Target, an HTH luxR-type domain-containing protein from Pseudomonas (possibly just one domain of it): MYTASPTLLQPKTLPAKPHGYADTPHIPPKLSAKEQQILKWCAIGKSSWEIGRILNCSEAGVNYHFCNIRRKFGVSSRWLALVKALEMGIIHLEREAELHLSAGQKTR

Starting nanobody: QVQLVETGGGLVQPGGSLRLSCTASGFTIGSYLMTWYRQAPGKQRELVAVIMIGGNSTNYTDSVRGRFTISRDNTKNMVYLQMNSLKPEDTAVYYCNVPSLKSWGQGTQVTVSS

Structure prediction before any mutation:
Amino acid sequence: MYTASPTLLQPKTLPAKPHGYADTPHIPPKLSAKEQQILKWCAIGKSSWEIGRILNCSEAGVNYHFCNIRRKFGVSSRWLALVKALEMGIIHLEREAELHLSAGQKTR
Amino acid sequence: QVQLVETGGGLVQPGGSLRLSCTASGFTIGSYLMTWYRQAPGKQRELVAVIMIGGNSTNYTDSVRGRFTISRDNTKNMVYLQMNSLKPEDTAVYYCNVPSLKSWGQGTQVTVSS
């Protein structure tokens, strides 16, 4: 059965929406240490530019890592990737947020 | 016991506004990334808005950017979604969610119809 056939409110814009129910990542993707760091700073509200300053790399480099992160989660949005990473327990923020909030307050 | 309760849904005309509220209990919202999702009839649940940990940094899906605003009040332990310039395609059940706690509210219906 296709996605909720009665509504068909989804135009046929993509194969990325042909869920029987969901495009589910049955196995959590494996993220590199750099990718995890980027997501943790993202969850604290840092922009790609700010993350680049914190991690000593370019904004473009950070955006490249977000591209890989989105691909690994099978999503088109960094925010959805972040939400999924938190839901799956791939990143943990309680300890990390405390440390980085005290250190990261000086970044733009 | 972690609980999220959404309120504020209803019927509104196109162009109108609604403010959704999410009352949280059993945890302090200020330490968590909070989201709003919505699910229209026959569609998959979609992320609408996110508010980041410890601050007011926010993001939105493109279809609502500039019209919806997510906010929080840590003293009342509440998250809000202000929805302006509502359109028929915004009709959905709206859910408050805390991803790291895998916690969802029951949802509140928003219907935009003339």
């Amino acid at each position: 059965m296709y996605t909720a056939s009665p509504t068909l409110l989804q135009p046929k814009t993509l194969p990325a929406k042909p869920h029987g129910y969901a495009d589910t990542p049955h196995i959590p993707p494996k993220l590199s240490a750099k990718e995890q760091q980027i997501l943790k700073w993202c969850a604290i509200g840092k922009s790609s530019w700010e993350i680049g300053r914190i991690l000593n790399c370019s904004e473009a480099g950070v955006n490249y890592h977000f591209c890989n992160i989105r691909r690994k989660f099978g999503v088109s949005s960094r925010w959805l990737a972040l939400v999924k990473a938190l839901e799956m327990g791939i990143i943990h923020l309680e300890r990390e947020a405390e440390l980085h909030l005290s250190a990261g307050q000086k970044t733009r | 016991q972690v609980q999220l309760v959404e309120t504020g849904g209803g019927l509104v005309q196109p162009g109108g506004s609604l403010r959704l509220s999410c009352t949280a209990s059993g945890f302090t919202i200020g330490s968590y990334l909070m989201t709003w999702y919505r699910q229209a009839p026959g569609k998959q649940r979609e992320l609408v808005a996110v508010i980041m940990i410890g601050g007011n940094s926010t993001n939105y899906t493109d279809s609502v950017r500039g019209r919806f605003t997510i906010s929080r009040d840590n003293t009342k332990n509440m998250v809000y979604l202000q929805m302006n310039s509502l359109k028929p395609e915004d009709t959905a059940v709206y859910y408050c969610n805390v991803p790291s706690l895998k916690s969802w509210g029951q949802g509140t219906q928003v219907t935009v119809s003339s």

The site is a largely hydrophobic patch formed by the target's helical C42–I44 and the adjoining G45, the helix bearing W79, L80, L82, V83, L86 and E87, and the stretch from H92 to R95. The nanobody meets it with its CDRs and framework L47, numbered sequentially along the chain rather than by an antibody scheme. All structures and binding changes here are computed predictions, not lab measurements.

S100L alters a CDR3 serine that only grazes the target's L86. It is predicted to be very damaging. The leucine reaches target L93 and the binder shifts, so the added hydrophobic contact may come at the expense of the wider fit.

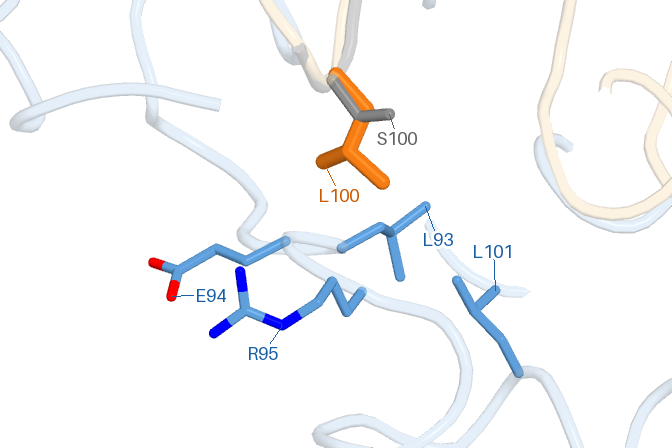
S100L near target L93, E94 and R95, with the old side chain gray, the new one orange and target residues blue. Here and below, any dashes link polar atoms that lie close in one sampled model; only those that persist from model to model count as bonds in the text.

L33M changes a CDR1 leucine that nestles against target A43, L82 and L86. The modelled interaction gets weaker. Methionine keeps L82 and L86 but trades A43 for V83, suggesting that branched leucine fits this spot better than a longer, flexible chain.

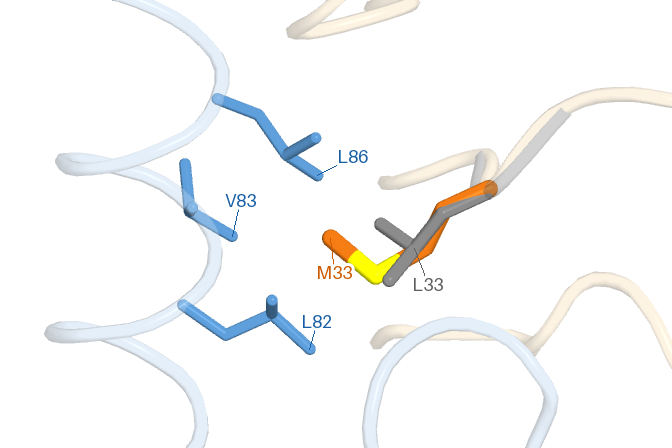
L33M beside target L82, V83 and L86.

T35N+G54N pairs a CDR1 threonine at the edge of target V83 with a CDR2 glycine that has no lasting contact. This is predicted to improve binding and becomes the working design. N54 lies against target I44, bonds with it backbone to backbone, and hydrogen bonds to the main chain of I44 and G45. N35 remains peripheral, so N54 is the likelier contributor, though neither is tested alone.

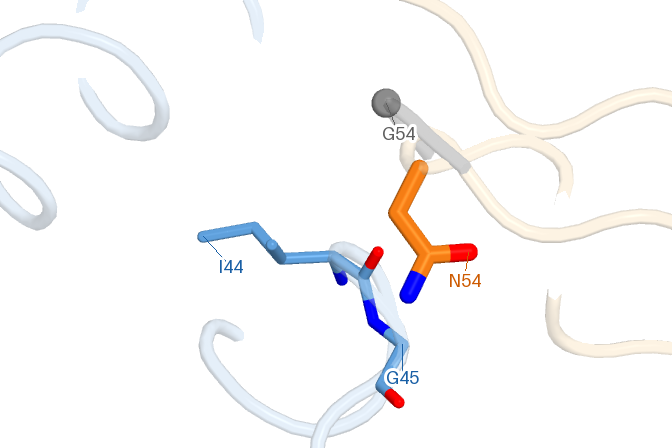
G54N next to target I44 and G45.

L33I+N35H+N54K replaces the leucine on the target's hydrophobic patch, the asparagine near target V83 and the asparagine bonded to target I44 and G45. Predicted binding is severely impaired. The model cannot place this binder reliably, so there are no contacts from which to assign blame.

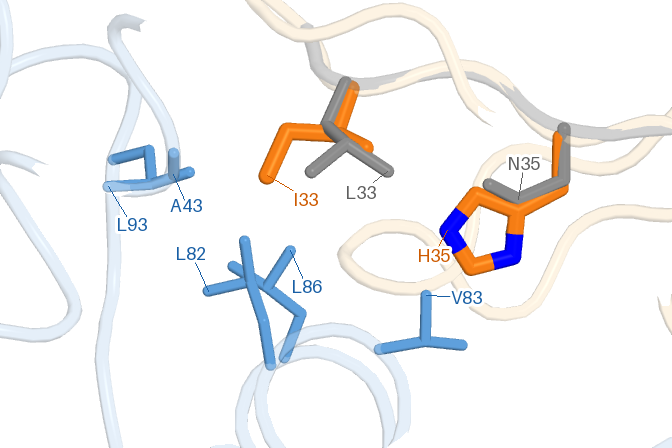
L33I+N35H laid onto the earlier pose, near target A43, L82, V83 and L86.

S100E returns to the CDR3 serine, which now rests on target L86. The mutation is predicted to be advantageous and is carried forward. Glutamate keeps that contact, forms a salt bridge with target R95, and hydrogen bonds to H92 and the L93 backbone. The binder's S31 and Y32 also engage R95. This edge of the site seems to reward a charged hydrogen bond acceptor, which leucine could not supply.

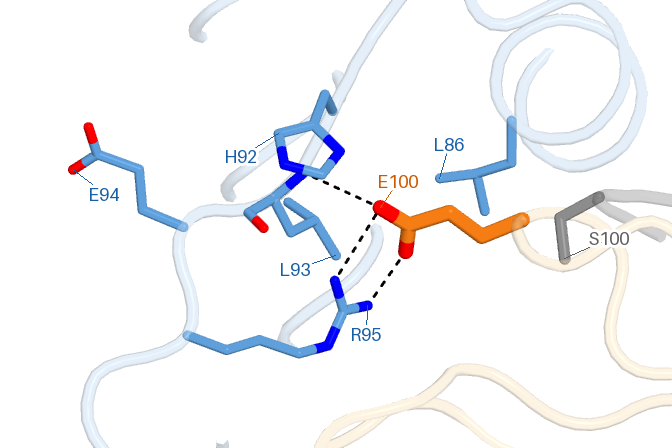
S100E with target L86, H92, L93 and R95.

Y32V+N35S+N54S shrinks the CDR1 tyrosine lying against target R95, along with the asparagines near target V83 and I44. The modelled interaction becomes much weaker. V32 only brushes target L93, and the binder's S31 loses its bonds to R95. S54 still bonds to I44 but no longer to G45, while S35 has no stable contact. Loosening at both R95 and G45 could account for the result.

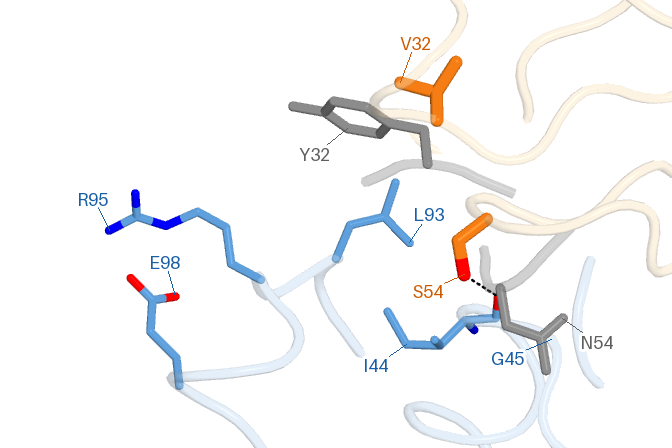
N54S+Y32V with target I44, G45, L93 and R95.

I53A trims a CDR2 isoleucine that touches target A43, I44 and L93 and shares a backbone hydrogen bond with A43. It is predicted to impair binding heavily. The backbone bond survives, but the packing goes and CDR1 lets go of target R95. Isoleucine probably braces the binder by bridging separate parts of the site.

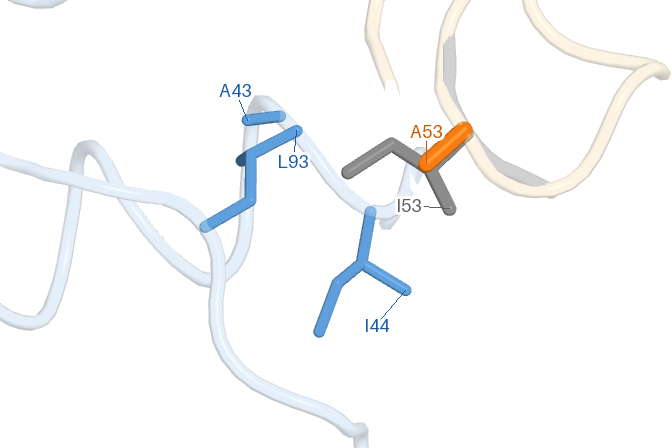
I53A facing target A43, I44 and L93.

N35T+M52S+N56D restores the original threonine near target V83, replaces a CDR2 methionine contacting target A43, G45, W79 and L82, and changes a CDR2 asparagine with no steady partner. The modelled interaction gets stronger, making this the working design. All the new side chains touch the target only lightly, but the binder's V50 and S57 now meet W79, although hydrogen bonds from N54 to G45 and N59 to W79 disappear. Removing methionine's bulk may let CDR2 settle differently, but the variant does not isolate that effect.

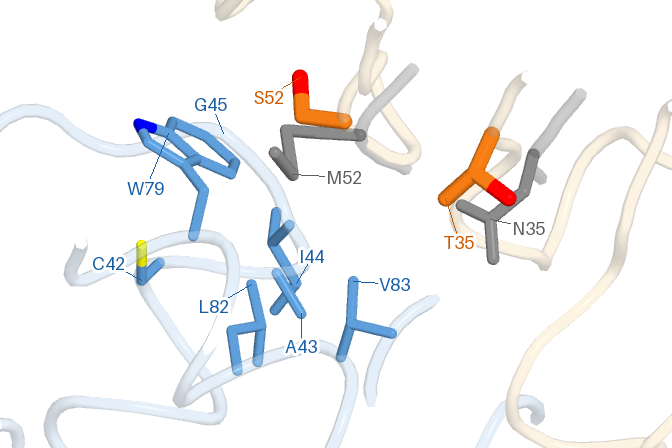
M52S+N35T with target C42–G45, W79, L82 and V83.

N54Y swaps out the asparagine hydrogen bonded to target I44. It is predicted to be damaging. Tyrosine still touches I44 but loses the bonds, and the binder's E100 loses its salt bridge to target R95. A compact polar residue seems better suited to this exposed backbone.

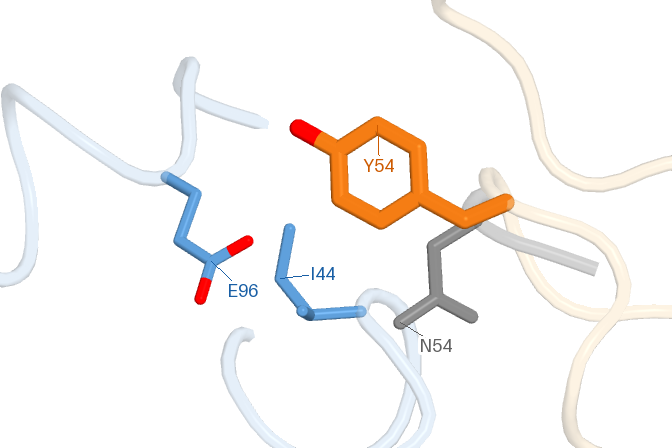
N54Y near target I44 and E96.

V50E+P99A alters the CDR2 valine on target W79 and the CDR3 proline on target V83. Predicted binding suffers badly, and no reliable arrangement of the complex emerges. A charge against tryptophan or a more flexible CDR3 could be responsible, but contacts cannot settle it.

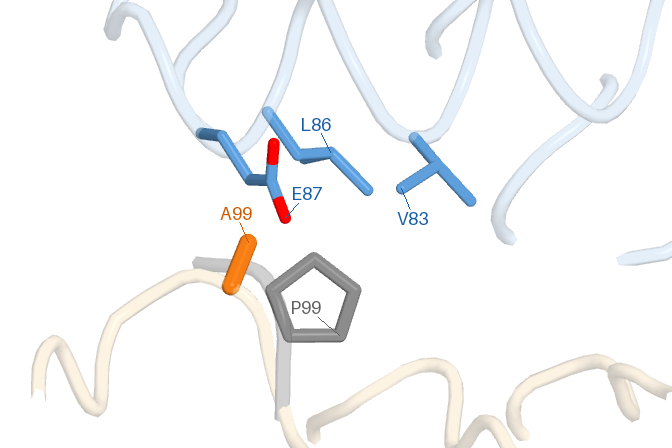
P99A laid onto the earlier pose, near target V83, L86 and E87.

S31L+S52G changes the CDR1 serine that touches target R95 and bonds to it through the backbone, plus the CDR2 serine skimming target C42–G45. The pair is predicted to be highly damaging. Both new residues make only faint contacts, and the binder's Y32 and E100 also lose R95. Y32 bonds to target E94 instead, apparently a poor substitute.

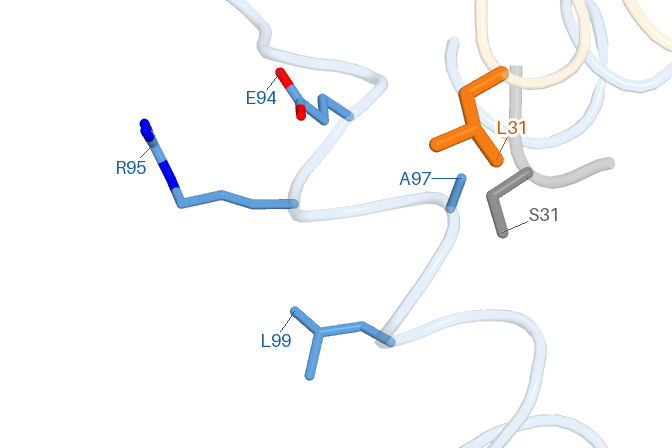
S31L near target E94, R95, A97 and L99.

V50M+P99F enlarges the residues resting on target W79 and V83, respectively. This is predicted to impair binding. M50 additionally reaches V83 and F99 reaches E87, but the binder's L47 comes off target L80. The extra bulk may lift the framework away.

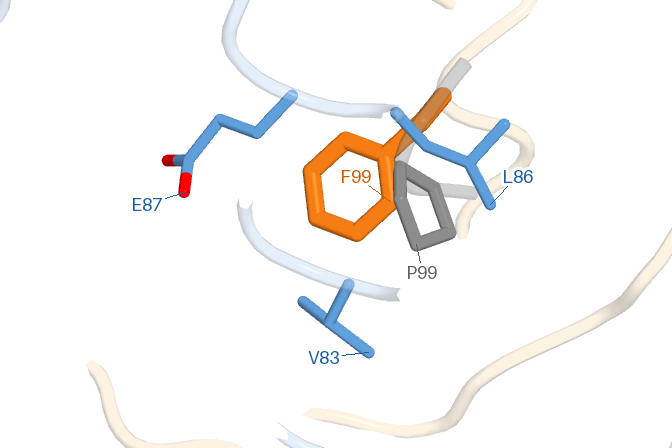
P99F beside target V83, L86 and E87.

L33W puts tryptophan where leucine meets target A43, L82 and L86. The modelled interaction is far weaker, with no trustworthy placement of the binder. The ring is probably too large for this spot, where methionine also fell short.

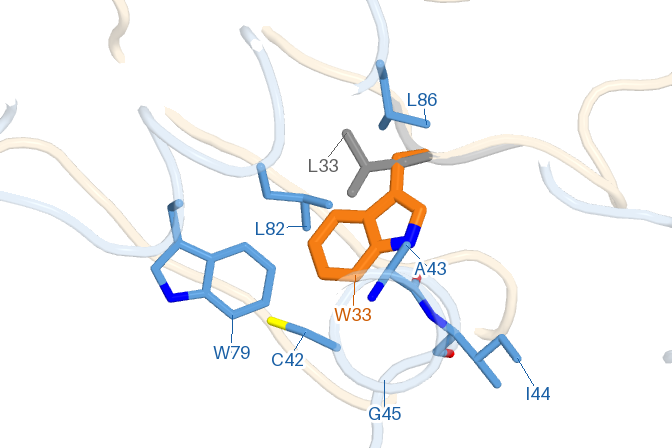
L33W laid onto the earlier pose, near target A43, W79, L82 and L86.

S52G+N59L changes the serine beside target C42–G45 and the CDR2 asparagine against target W79. Binding is predicted to be strongly impaired. Leucine keeps the W79 contact, but the binder's N54 loses its backbone pairing with target I44, and CDR1 releases R95. Glycine may loosen CDR2, although both variants containing it carry another mutation.

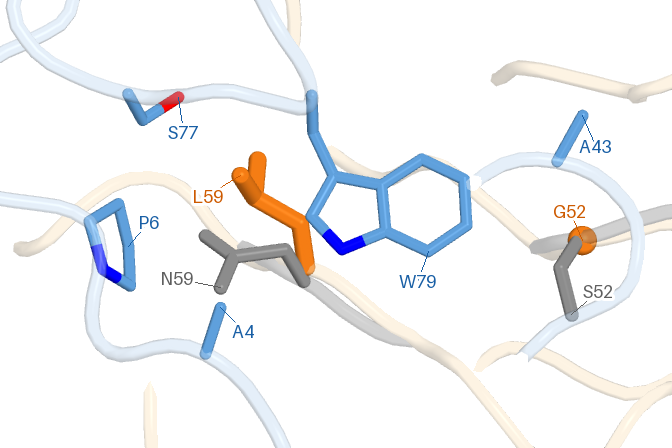
S52G+N59L with target A43, S77 and W79.

S31A removes the hydroxyl from the serine next to target R95. It is predicted to be tolerated, with essentially no change, and the working design keeps serine. Alanine preserves both the packing and the backbone hydrogen bond, so the hydroxyl appears dispensable.

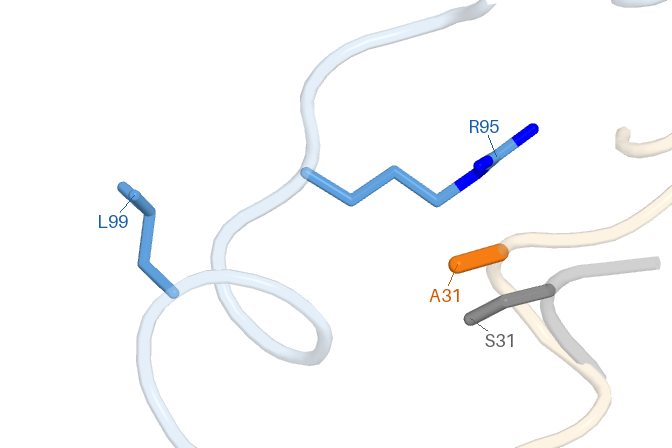
S31A beside target R95 and L99.

I53F+N54K+E100Q alters the isoleucine bridging target A43, I44 and L93, the asparagine bonded to I44, and the glutamate paired with R95. The modelled interaction weakens sharply. F53 retains isoleucine's contacts, but K54 leaves I44 for a salt bridge with target E96. Neutral Q100 keeps the bond to the L93 backbone and loses the R95 salt bridge. The new charge pair seemingly cannot replace the lost polar contacts.

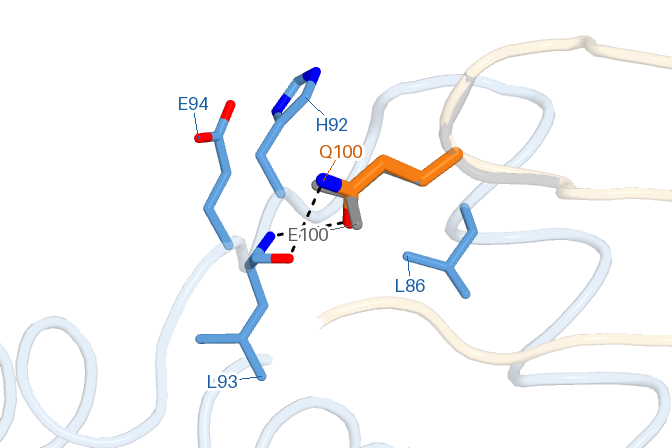
E100Q with target L86, H92, L93 and E94.

S52R+I53P+N54D rewrites the CDR2 segment that runs along target C42–G45. It is predicted to be severely damaging. R52 bonds to the C42 backbone and reaches W79, but P53 keeps only L93 and D54 hardly engages. The backbone bonds to A43 and I44 are gone, plausibly in part because proline has no amide hydrogen to donate.

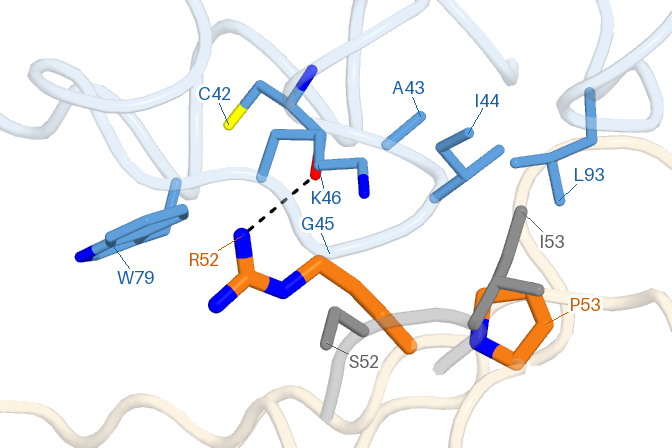
S52R+I53P with target C42–G45, W79 and L93.

S31L+S52D again replaces the serines next to target R95 and C42–G45. The modelled interaction gets much weaker. L31 scarcely reaches R95, and while D52 bonds to the target's G45 backbone, the binder's I53 loses its hold on A43 and I44. Aspartate may pull CDR2 out of position, though the leucine could share the blame.

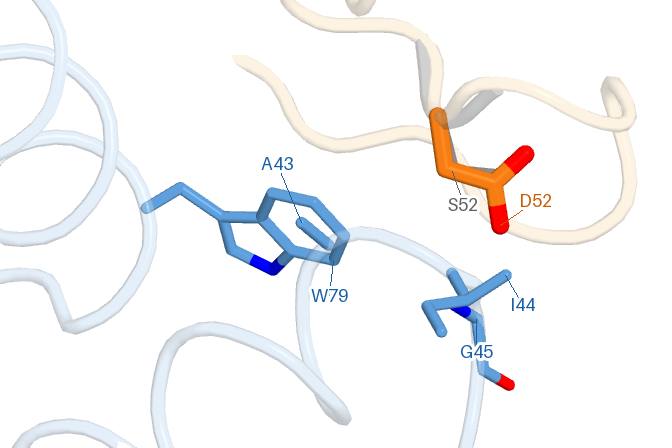
S52D near target A43, I44, G45 and W79.

K102G removes a CDR3 lysine that just brushes target E87. The mutation is predicted to be tolerated, leaving binding about level, and is not kept. Glycine makes no steady contact, while the binder's Y37 gains a hydrogen bond to E87. The lysine probably contributes little, or the new bond offsets its loss.

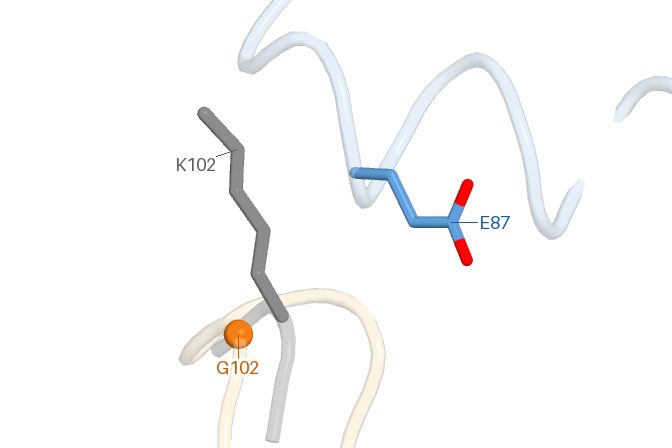
K102G near target E87.

The best design overall is the start plus M52S+G54N+N56D+S100E, with position 35 back to threonine. It has a confidently modelled interface and is predicted to bind far better than the starting nanobody.

Final sequence: QVQLVETGGGLVQPGGSLRLSCTASGFTIGSYLMTWYRQAPGKQRELVAVISINGDSTNYTDSVRGRFTISRDNTKNMVYLQMNSLKPEDTAVYYCNVPELKSWGQGTQVTVSS

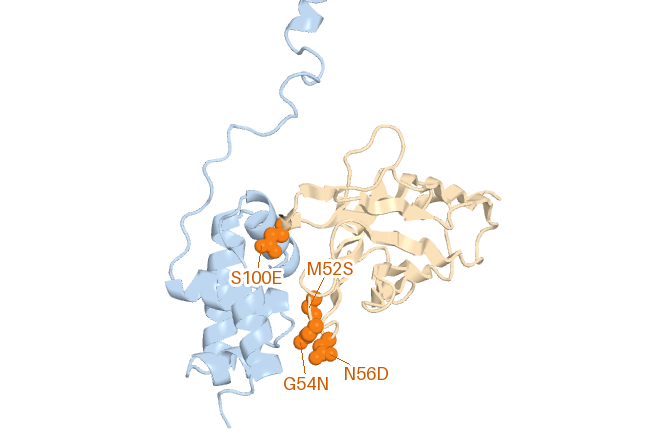
The final complex, with the target pale blue, the binder pale orange and side chains that differ from the start as orange spheres.

For this target, the predictions favor moderately sized hydrophobic side chains at the center. Binder L33 fits against target A43, L82 and L86, and I53 bridges A43, I44 and L93. Binder L47, V50 and P99 cover target L80, W79 and V83, with S57 and N59 also against W79. Avoid methionine or tryptophan at 33, alanine at 53, and enlarging 50 and 99 together.

Around that center, the predictions favor specific polar contacts. CDR2 should keep its backbone bonds to target A43 and I44, with asparagine rather than tyrosine at 54. Serine is the best-supported choice at 52, though that position was only changed alongside others. Binder position 100 wants glutamate to pair with target R95, backed by Y32 and a small residue at 31, whereas the lysine at 102 appears optional. Be wary of mutations that add a local contact while pulling the binder away from the target's A43–I44 backbone or R95.